Student: What surface does this antibody Fv cover on its target, a bacterial carrier domain-containing protein? Here are the sequences, numbered sequentially along each chain.

Target: MGQRLEELMAGLFNVERSAITDSFSMKDTAAWDSLKHMELILSVEQTFDIDLTFEEIVAMQSVHDIRRILRGKGVNGEYGSGG

Starting design: VH: EVQLQESGPSLVKPSQTLSLTCSVTGDSIRHNERSWIRKFPGNKLEYMGYIDYEGDTFYHPSLKSRISITRDTSKNQHYLQLSSVTTEDTATYYCANGKGSYWGEGTLVTVSA VL: DIVLTQSPATLSVTPGDSVSLSCRASQSVGRFLHWYQQKSHESPRLLIKYAAFSLSGIPSRFSGSGSGTDFTLSINSVETEDFGMYFCQQDFGDSVTFGGGTKLEIK

Structure prediction before any mutation:
Amino acid sequence: MGQRLEELMAGLFNVERSAITDSFSMKDTAAWDSLKHMELILSVEQTFDIDLTFEEIVAMQSVHDIRRILRGKGVNGEYGSGG
Amino acid sequence: EVQLQESGPSLVKPSQTLSLTCSVTGDSIRHNERSWIRKFPGNKLEYMGYIDYEGDTFYHPSLKSRISITRDTSKNQHYLQLSSVTTEDTATYYCANGKGSYWGEGTLVTVSA
Amino acid sequence: DIVLTQSPATLSVTPGDSVSLSCRASQSVGRFLHWYQQKSHESPRLLIKYAAFSLSGIPSRFSGSGSGTDFTLSINSVETEDFGMYFCQQDFGDSVTFGGGTKLEIK
Repeated sequence: MGQRLEELMAGLFNVERSAITDSFSMKDTAAWDSLKHMELILSVEQTFDIDLTFEEIVAMQSVHDIRRILRGKGVNGEYGSGG
Repeated sequence: EVQLQESGPSLVKPSQTLSLTCSVTGDSIRHNERSWIRKFPGNKLEYMGYIDYEGDTFYHPSLKSRISITRDTSKNQHYLQLSSVTTEDTATYYCANGKGSYWGEGTLVTVSA
Repeated sequence: DIVLTQSPATLSVTPGDSVSLSCRASQSVGRFLHWYQQKSHESPRLLIKYAAFSLSGIPSRFSGSGSGTDFTLSINSVETEDFGMYFCQQDFGDSVTFGGGTKLEIK
């Protein structure tokens, strides 16, 4: 889960994977504007096979937030393969 | 691939409760929202409501007093109950993943005396 | 309720034409506007999510634009399989509504 998210975001923002730390955030990243945000949301939904709610989308302002929300939706091991 | 299939009666009498089942295959249990949408004669679509991963429900305000959406995660099914139906509830009923990412085939329900 | 108004109600075109379908929201929905296609005897299919982003497998001739209240679905060089109904949907906040649809039909 964490490695897939880092690869996804590094590609989307055209940065090194090492830049995708928990503190990587919308407020500190000019390229993370509203259009890029919706592109990111769709990429996350497709990559992890989930649907995000409006509240979750608005709350996703950093990598930390994204990981917290994905965990809450059961991405890591809840009824999943290998789990 | 995700597949959704609606099942239930095609004819319901006025004042009765319409009950439909959505059976889901190929979908991860991690998908959190299961929804119902209906299409009236004349191509008008209405989002009826959803049930999330935690079992919390959200309903269109116009239906709130007569709708119930429930689920059985062990069977990978979710259910619609619409009470006190009238002829104006005649529609094709679809179950869907999320707010409309994947749709079932739809089932026509006619409400007629 | 947020009302979505689609125009025109019907668009009669020949294959090869390029068209634009309009969806106007009664209040801002940001980019929480999605486009669906429904062909005869089929279930709706999601084409464009979040105003501008095509789903995997959607032909590149489909594109979306707009934010706030005014949204457009564009189809470059309409093909015969594109005829059918097109609906916009908004899911801003805890509200979900659909537009009344645009019928794309052969001239």

Tutor: It covers a largely hydrophobic helical face, including L35, M38, L42, F54 and I57, bordered by acidic E45 and a loop bearing D49 and D51. Light F32, Y50, F53 and F92 lie against that face, while the heavy chain meets the loop. All structures and binding effects here are computed, not measured.

Student: In the first trial, is the light R31L+Y50F+L55F variant predicted to bind the target more strongly?

Tutor: No, it appears to bind more weakly. In the starting design, light R31 hydrogen-bonds to target S34, light Y50 hydrogen-bonds to target E45, and light L55 grazes target Q46. The variant cannot be placed reliably. Removing both hydrogen-bonding groups may hurt, but no single mutation can be blamed.

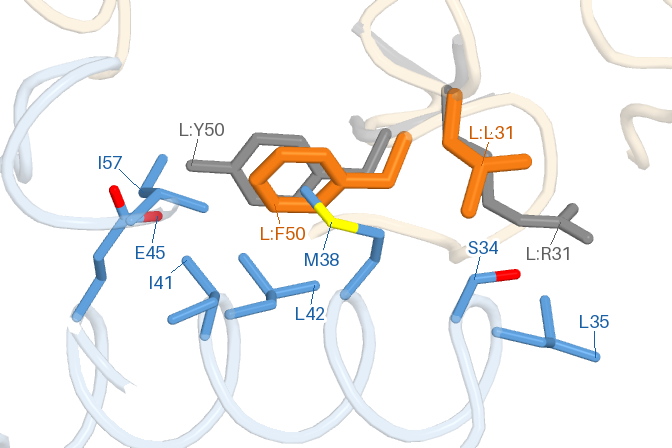
Light Y50F and R31L overlaid on the earlier pose near target S34, M38 and E45, with old side chains gray, new ones orange and target residues blue. The close-ups each come from a single predicted structure, whose polar contacts are dashed; some don't hold up in repeat predictions, and the text doesn't count them.

Student: If light F53Y goes into the binder, is the complex more or less stable?

Tutor: Less stable, by prediction. Light F53, in CDR-L2, rests against target L35, M38, E39 and L42. The tyrosine version has no dependable pose; its added hydroxyl may fit this mostly oily patch poorly.

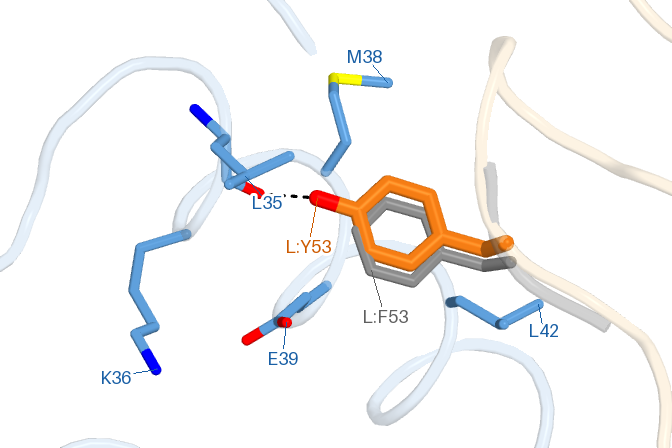
Light F53Y beside target L35, M38, E39 and L42.

Student: Does the light F92V variant outperform the running best at binding?

Tutor: No, it is predicted to underperform. Light F92, in CDR-L3, lies against target F54. The variant's placement is uncertain, but valine is probably too short to replace that contact between rings.

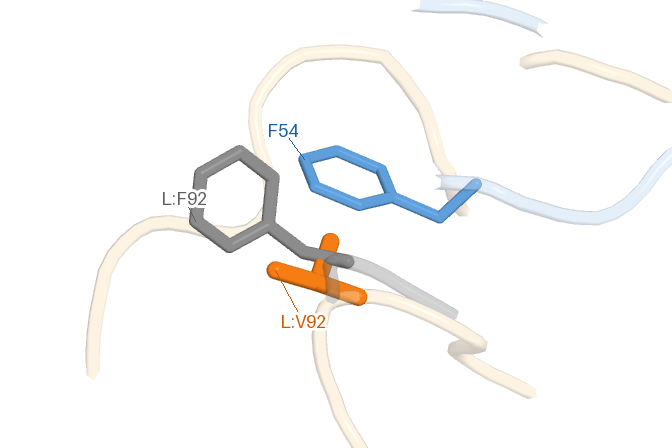
Light F92V beside target F54.

Student: Does heavy Y53R improve binding to the target?

Tutor: No, it's predicted to be roughly neutral. Heavy Y53, in CDR-H2, has no persistent contact. Arginine leans on target K73 and hydrogen-bonds to its backbone, but brings two positive charges together, perhaps cancelling the gain. The starting design remains the running best.

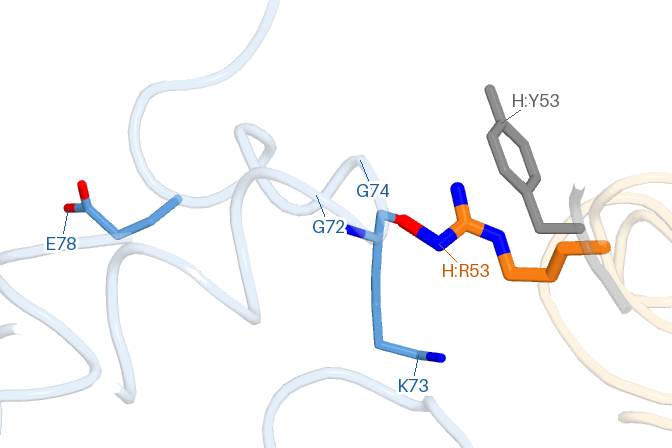
Heavy Y53R near target G72, K73 and G74.

Student: Is the variant with heavy D27K+S28Y and light Y50R predicted to bind more strongly?

Tutor: No, it appears to bind far more weakly. Heavy D27 sits near the like-charged target D49, so lysine looks reasonable there, and heavy S28 has no lasting contact. Light Y50, however, nestles among target M38, I41, L42, E45 and I57. Losing that ring is a plausible cause, though this trial yields no reliable pose and cannot separate the mutations.

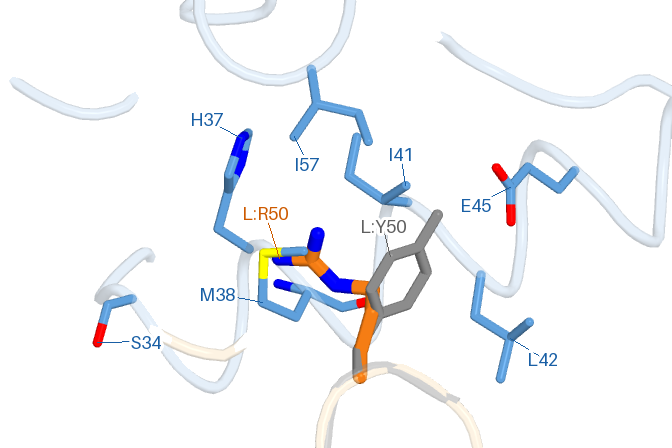
Light Y50R overlaid on the earlier pose near target M38, I41, L42 and E45.

Student: With light Y50W, is the complex more or less stable?

Tutor: Much less stable in the model, with no trustworthy pose. Tryptophan stays aromatic, but is bulkier and lacks the hydroxyl suited to bonding with target E45. The site seems to need a particular shape and polarity.

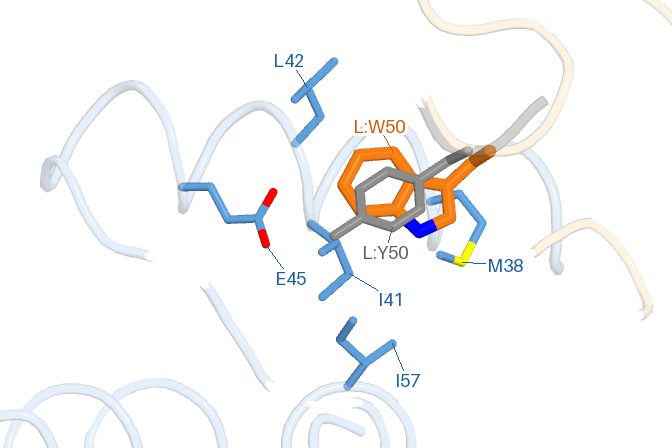
Light Y50W overlaid on the earlier pose near target M38, L42, E45 and I57.

Student: Does heavy I29V outperform the running best?

Tutor: No, they are predicted to perform alike. Neither side chain at this CDR-H1 position keeps contact with the target, so trimming a methyl group probably changes little. Isoleucine stays.

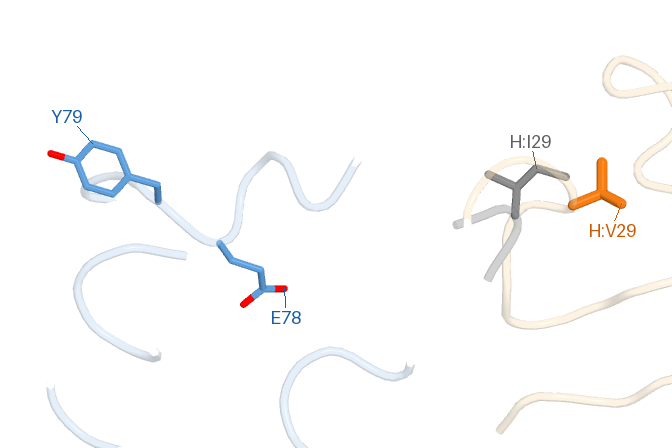
Heavy I29V with target E78 and Y79.

Student: Does light Y50R alone improve binding?

Tutor: No, it makes predicted binding far worse, so this mutation is damaging even without the heavy-chain changes. Arginine could in principle pair with target E45, but no convincing pose emerges. A flexible, charged chain is presumably a poor substitute for a ring among target M38, I41, L42 and I57.

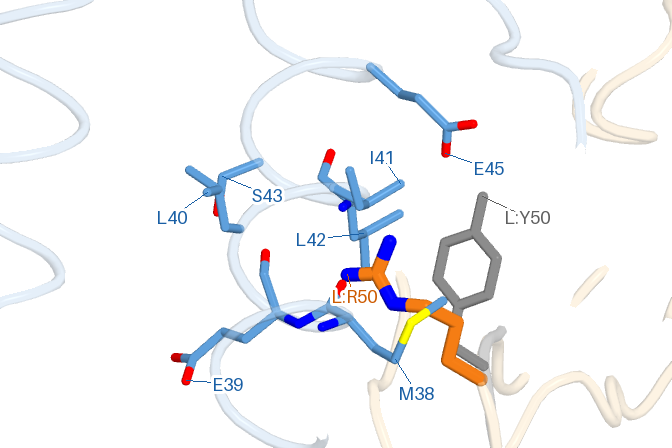
Light Y50R overlaid on the earlier pose near target M38, I41, L42 and E45.

Student: Is the light F53K variant predicted to bind more strongly?

Tutor: No, it appears to bind far more weakly, and its position on the target is unresolved. Although target E39 is nearby, the ring's other partners, L35, M38 and L42, are hydrophobic. As with tyrosine, added polarity seems unwelcome, and a full charge more so.

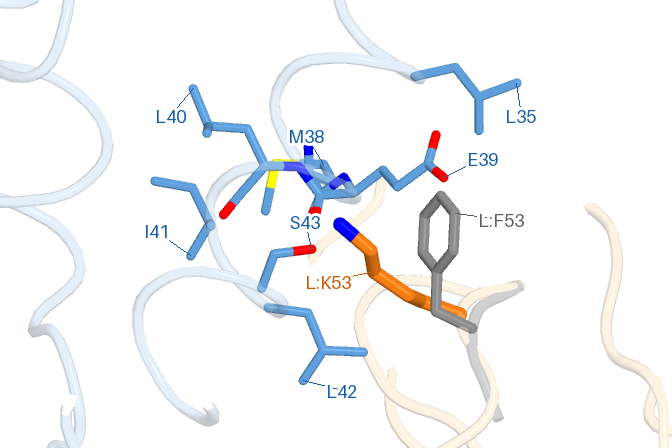
Light F53K overlaid on the earlier pose near target L35, M38, E39 and L42.

Student: If heavy R30Y+K99Y and light F53L go in, is the complex more or less stable?

Tutor: Less stable, the predictions say. Heavy R30 only brushes target K73, and heavy K99 only brushes target T53 and F54. Leucine keeps light position 53 hydrophobic but gives up the broad ring. That may matter, but with combined mutations and no firm pose, the cause stays open.

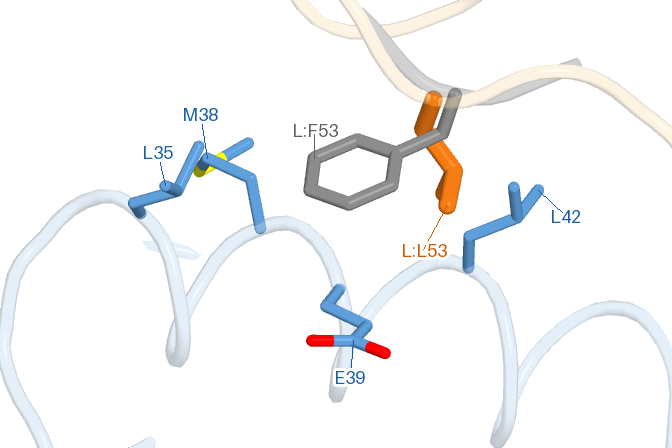
Light F53L overlaid on the earlier pose near target L35, M38, E39 and L42.

Student: Does heavy N32R outperform the running best?

Tutor: Yes, it is predicted to outperform it by a wide margin. Heavy N32, in CDR-H1, makes only glancing contact with target K73. Arginine forms salt bridges with target D49 and D51, and also lies against D49 and hydrogen-bonds to its backbone. A long, positive side chain appears well matched to this acidic loop. This variant becomes the running best.

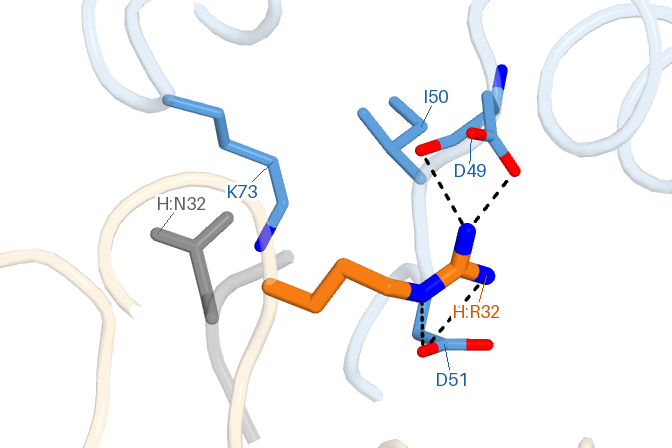
Heavy N32R near target D49, I50, D51 and K73.

Student: Does light D91V improve binding?

Tutor: No, it's computed to be roughly neutral. Aspartate and valine alike just skim target F54 from CDR-L3, so the extra hydrophobicity probably finds little to cover. Aspartate stays.

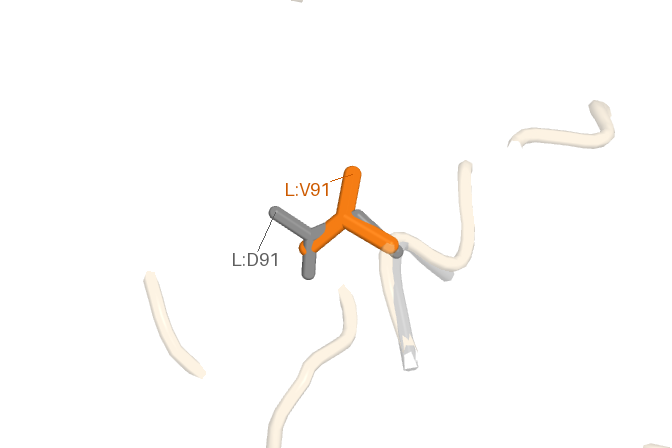
Light D91V, with no target residue close enough to be drawn.

Student: Is the heavy K99R variant predicted to bind more strongly?

Tutor: Yes, it appears to bind more strongly. Heavy K99, in CDR-H3, scarcely reaches target T53, whereas arginine hydrogen-bonds to the backbone of target L52. The charge is unchanged, so the gain likely comes from the reach and geometry of the guanidinium group. It joins heavy N32R in the running best.

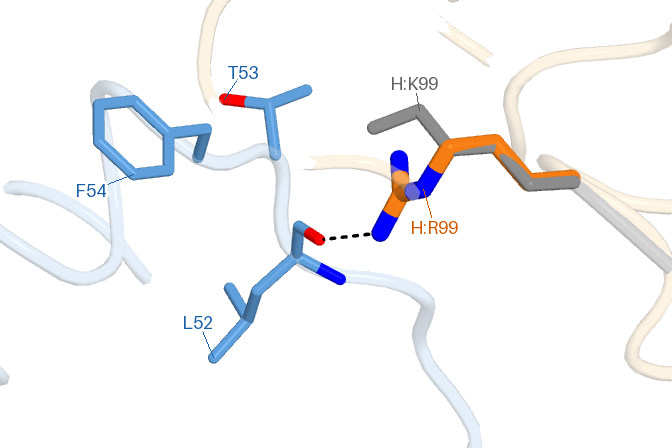
Heavy K99R near target L52, T53 and F54.

Student: With heavy I29T and light A52V+L55M, is the complex more or less stable?

Tutor: More stable, as modelled. Heavy T29 settles against target D49, where isoleucine has no regular contact. Light V52 just reaches target L35, which alanine does not, and light M55 rests on target L42, which leucine only grazes. Heavy H31 also gains hydrogen bonds to the backbone of target K73 and G74, although heavy D27 comes near the like-charged D49 again. A closer overall fit may explain the gain, but the credit cannot be divided. All three mutations are carried forward.

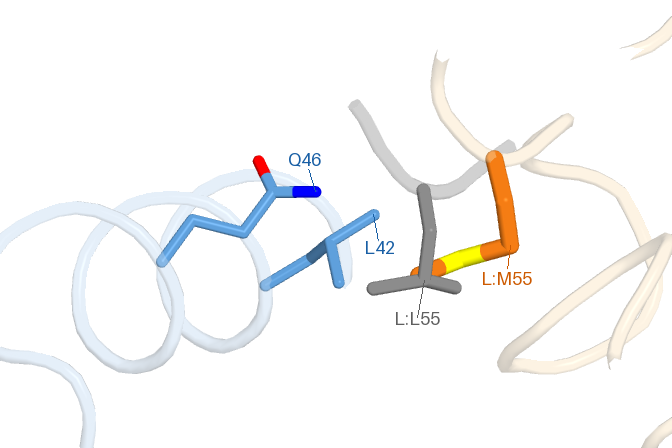
Light L55M beside target L42 and Q46.

Student: Does light F32L outperform the running best?

Tutor: No, it is predicted to underperform badly. Light F32, in CDR-L1, spans target M38, F54 and I57, while leucine keeps F54 and I57 but loses M38. Light M55 also leaves target L42, and heavy H31 loses its contacts with target G74 and V75. The ring seems to brace the wider interface.

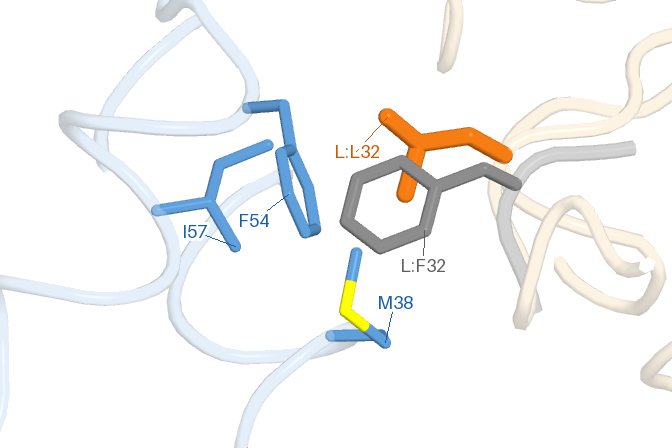
Light F32L beside target M38, F54 and I57.

Student: Does light D94N improve binding?

Tutor: No, the predicted effect is roughly neutral. Light D94, in CDR-L3, has no steady partner, and asparagine makes only faint contact with target E55. Heavy H31 loses its contacts with target G74 and V75 at no evident cost. The mutation is not kept.

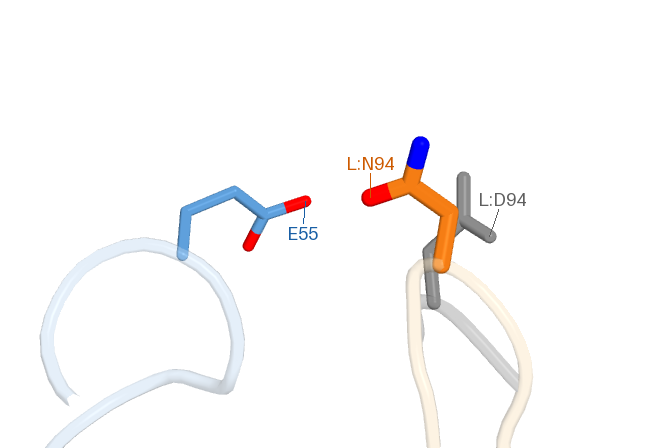
Light D94N near target E55.

Student: Is the heavy D52T variant predicted to bind more strongly?

Tutor: No, it appears comparable. Neither residue engages the target consistently from this CDR-H2 position, and heavy H31 slipping off target V75 seems to matter little. Aspartate stays.

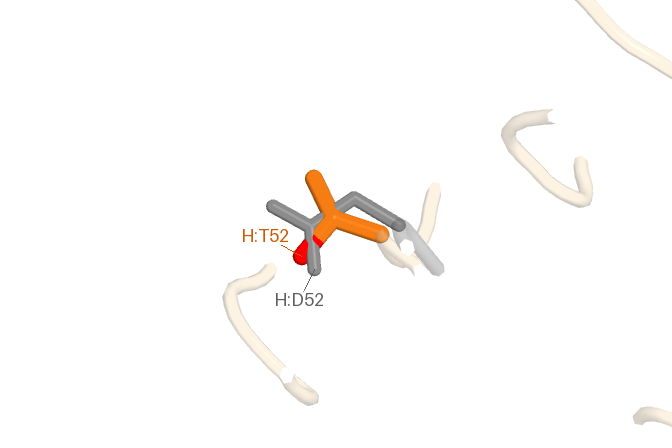
Heavy D52T, with no target residue close enough to be drawn.

Student: With heavy H31L, is the complex more or less stable?

Tutor: About equally stable, by prediction. Heavy H31 touches target I50, G74 and V75 and hydrogen-bonds to the K73 and G74 backbone; leucine keeps none of this. Heavy R32 also loses its salt bridge and packing with target D49. However, heavy R30 moves onto target D49 and I50, heavy N97 hydrogen-bonds to target D51, and heavy D27 leaves the vicinity of D49. The rearrangement may offset the losses. Histidine stays.

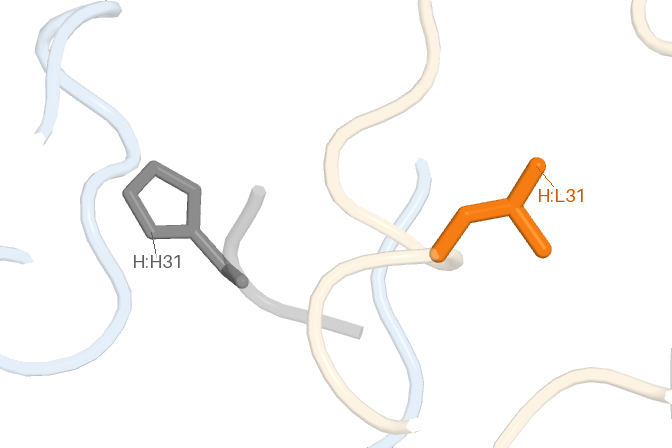
Heavy H31L, with the old binder overlaid on the new pose and no target residue close enough to be drawn.

Student: Which design is best overall?

Tutor: The one carrying heavy I29T+N32R+K99R and light A52V+L55M. It is predicted to bind far better than the starting design, and its interface is modelled with confidence.

Final design: VH: EVQLQESGPSLVKPSQTLSLTCSVTGDSTRHRERSWIRKFPGNKLEYMGYIDYEGDTFYHPSLKSRISITRDTSKNQHYLQLSSVTTEDTATYYCANGRGSYWGEGTLVTVSA VL: DIVLTQSPATLSVTPGDSVSLSCRASQSVGRFLHWYQQKSHESPRLLIKYAVFSMSGIPSRFSGSGSGTDFTLSINSVETEDFGMYFCQQDFGDSVTFGGGTKLEIK

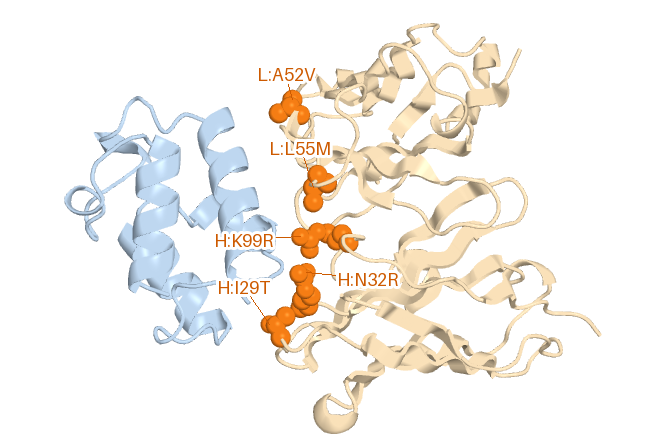
The whole final complex, with the target pale blue, the binder pale orange and side chains that differ from the start as orange spheres.

Student: So what does this target want from a binder?

Tutor: On the helical face, the predictions favor keeping the light chain's aromatic residues: F32 across target M38, F54 and I57, F53 over target L35, M38 and L42, and F92 against target F54. Light position 50 favors tyrosine, which combines hydrophobic packing with a hydrogen bond to target E45.

Along the target's loop, they favor arginine at heavy 32, facing D49 and D51, and at heavy 99, reaching the L52 backbone. Heavy T29 with light V52 and M55 is favored as a set.

They argue against shrinking light F32 or F92, swapping light Y50 for tryptophan or arginine, and making light F53 polar or charged, even with a glutamate nearby. The substitutions tried at heavy 31, 52 and 53 and light 91 and 94 make little predicted difference. Overall, the predictions favor preserving the aromatic core and adding long, positive side chains where they can reach the acidic loop.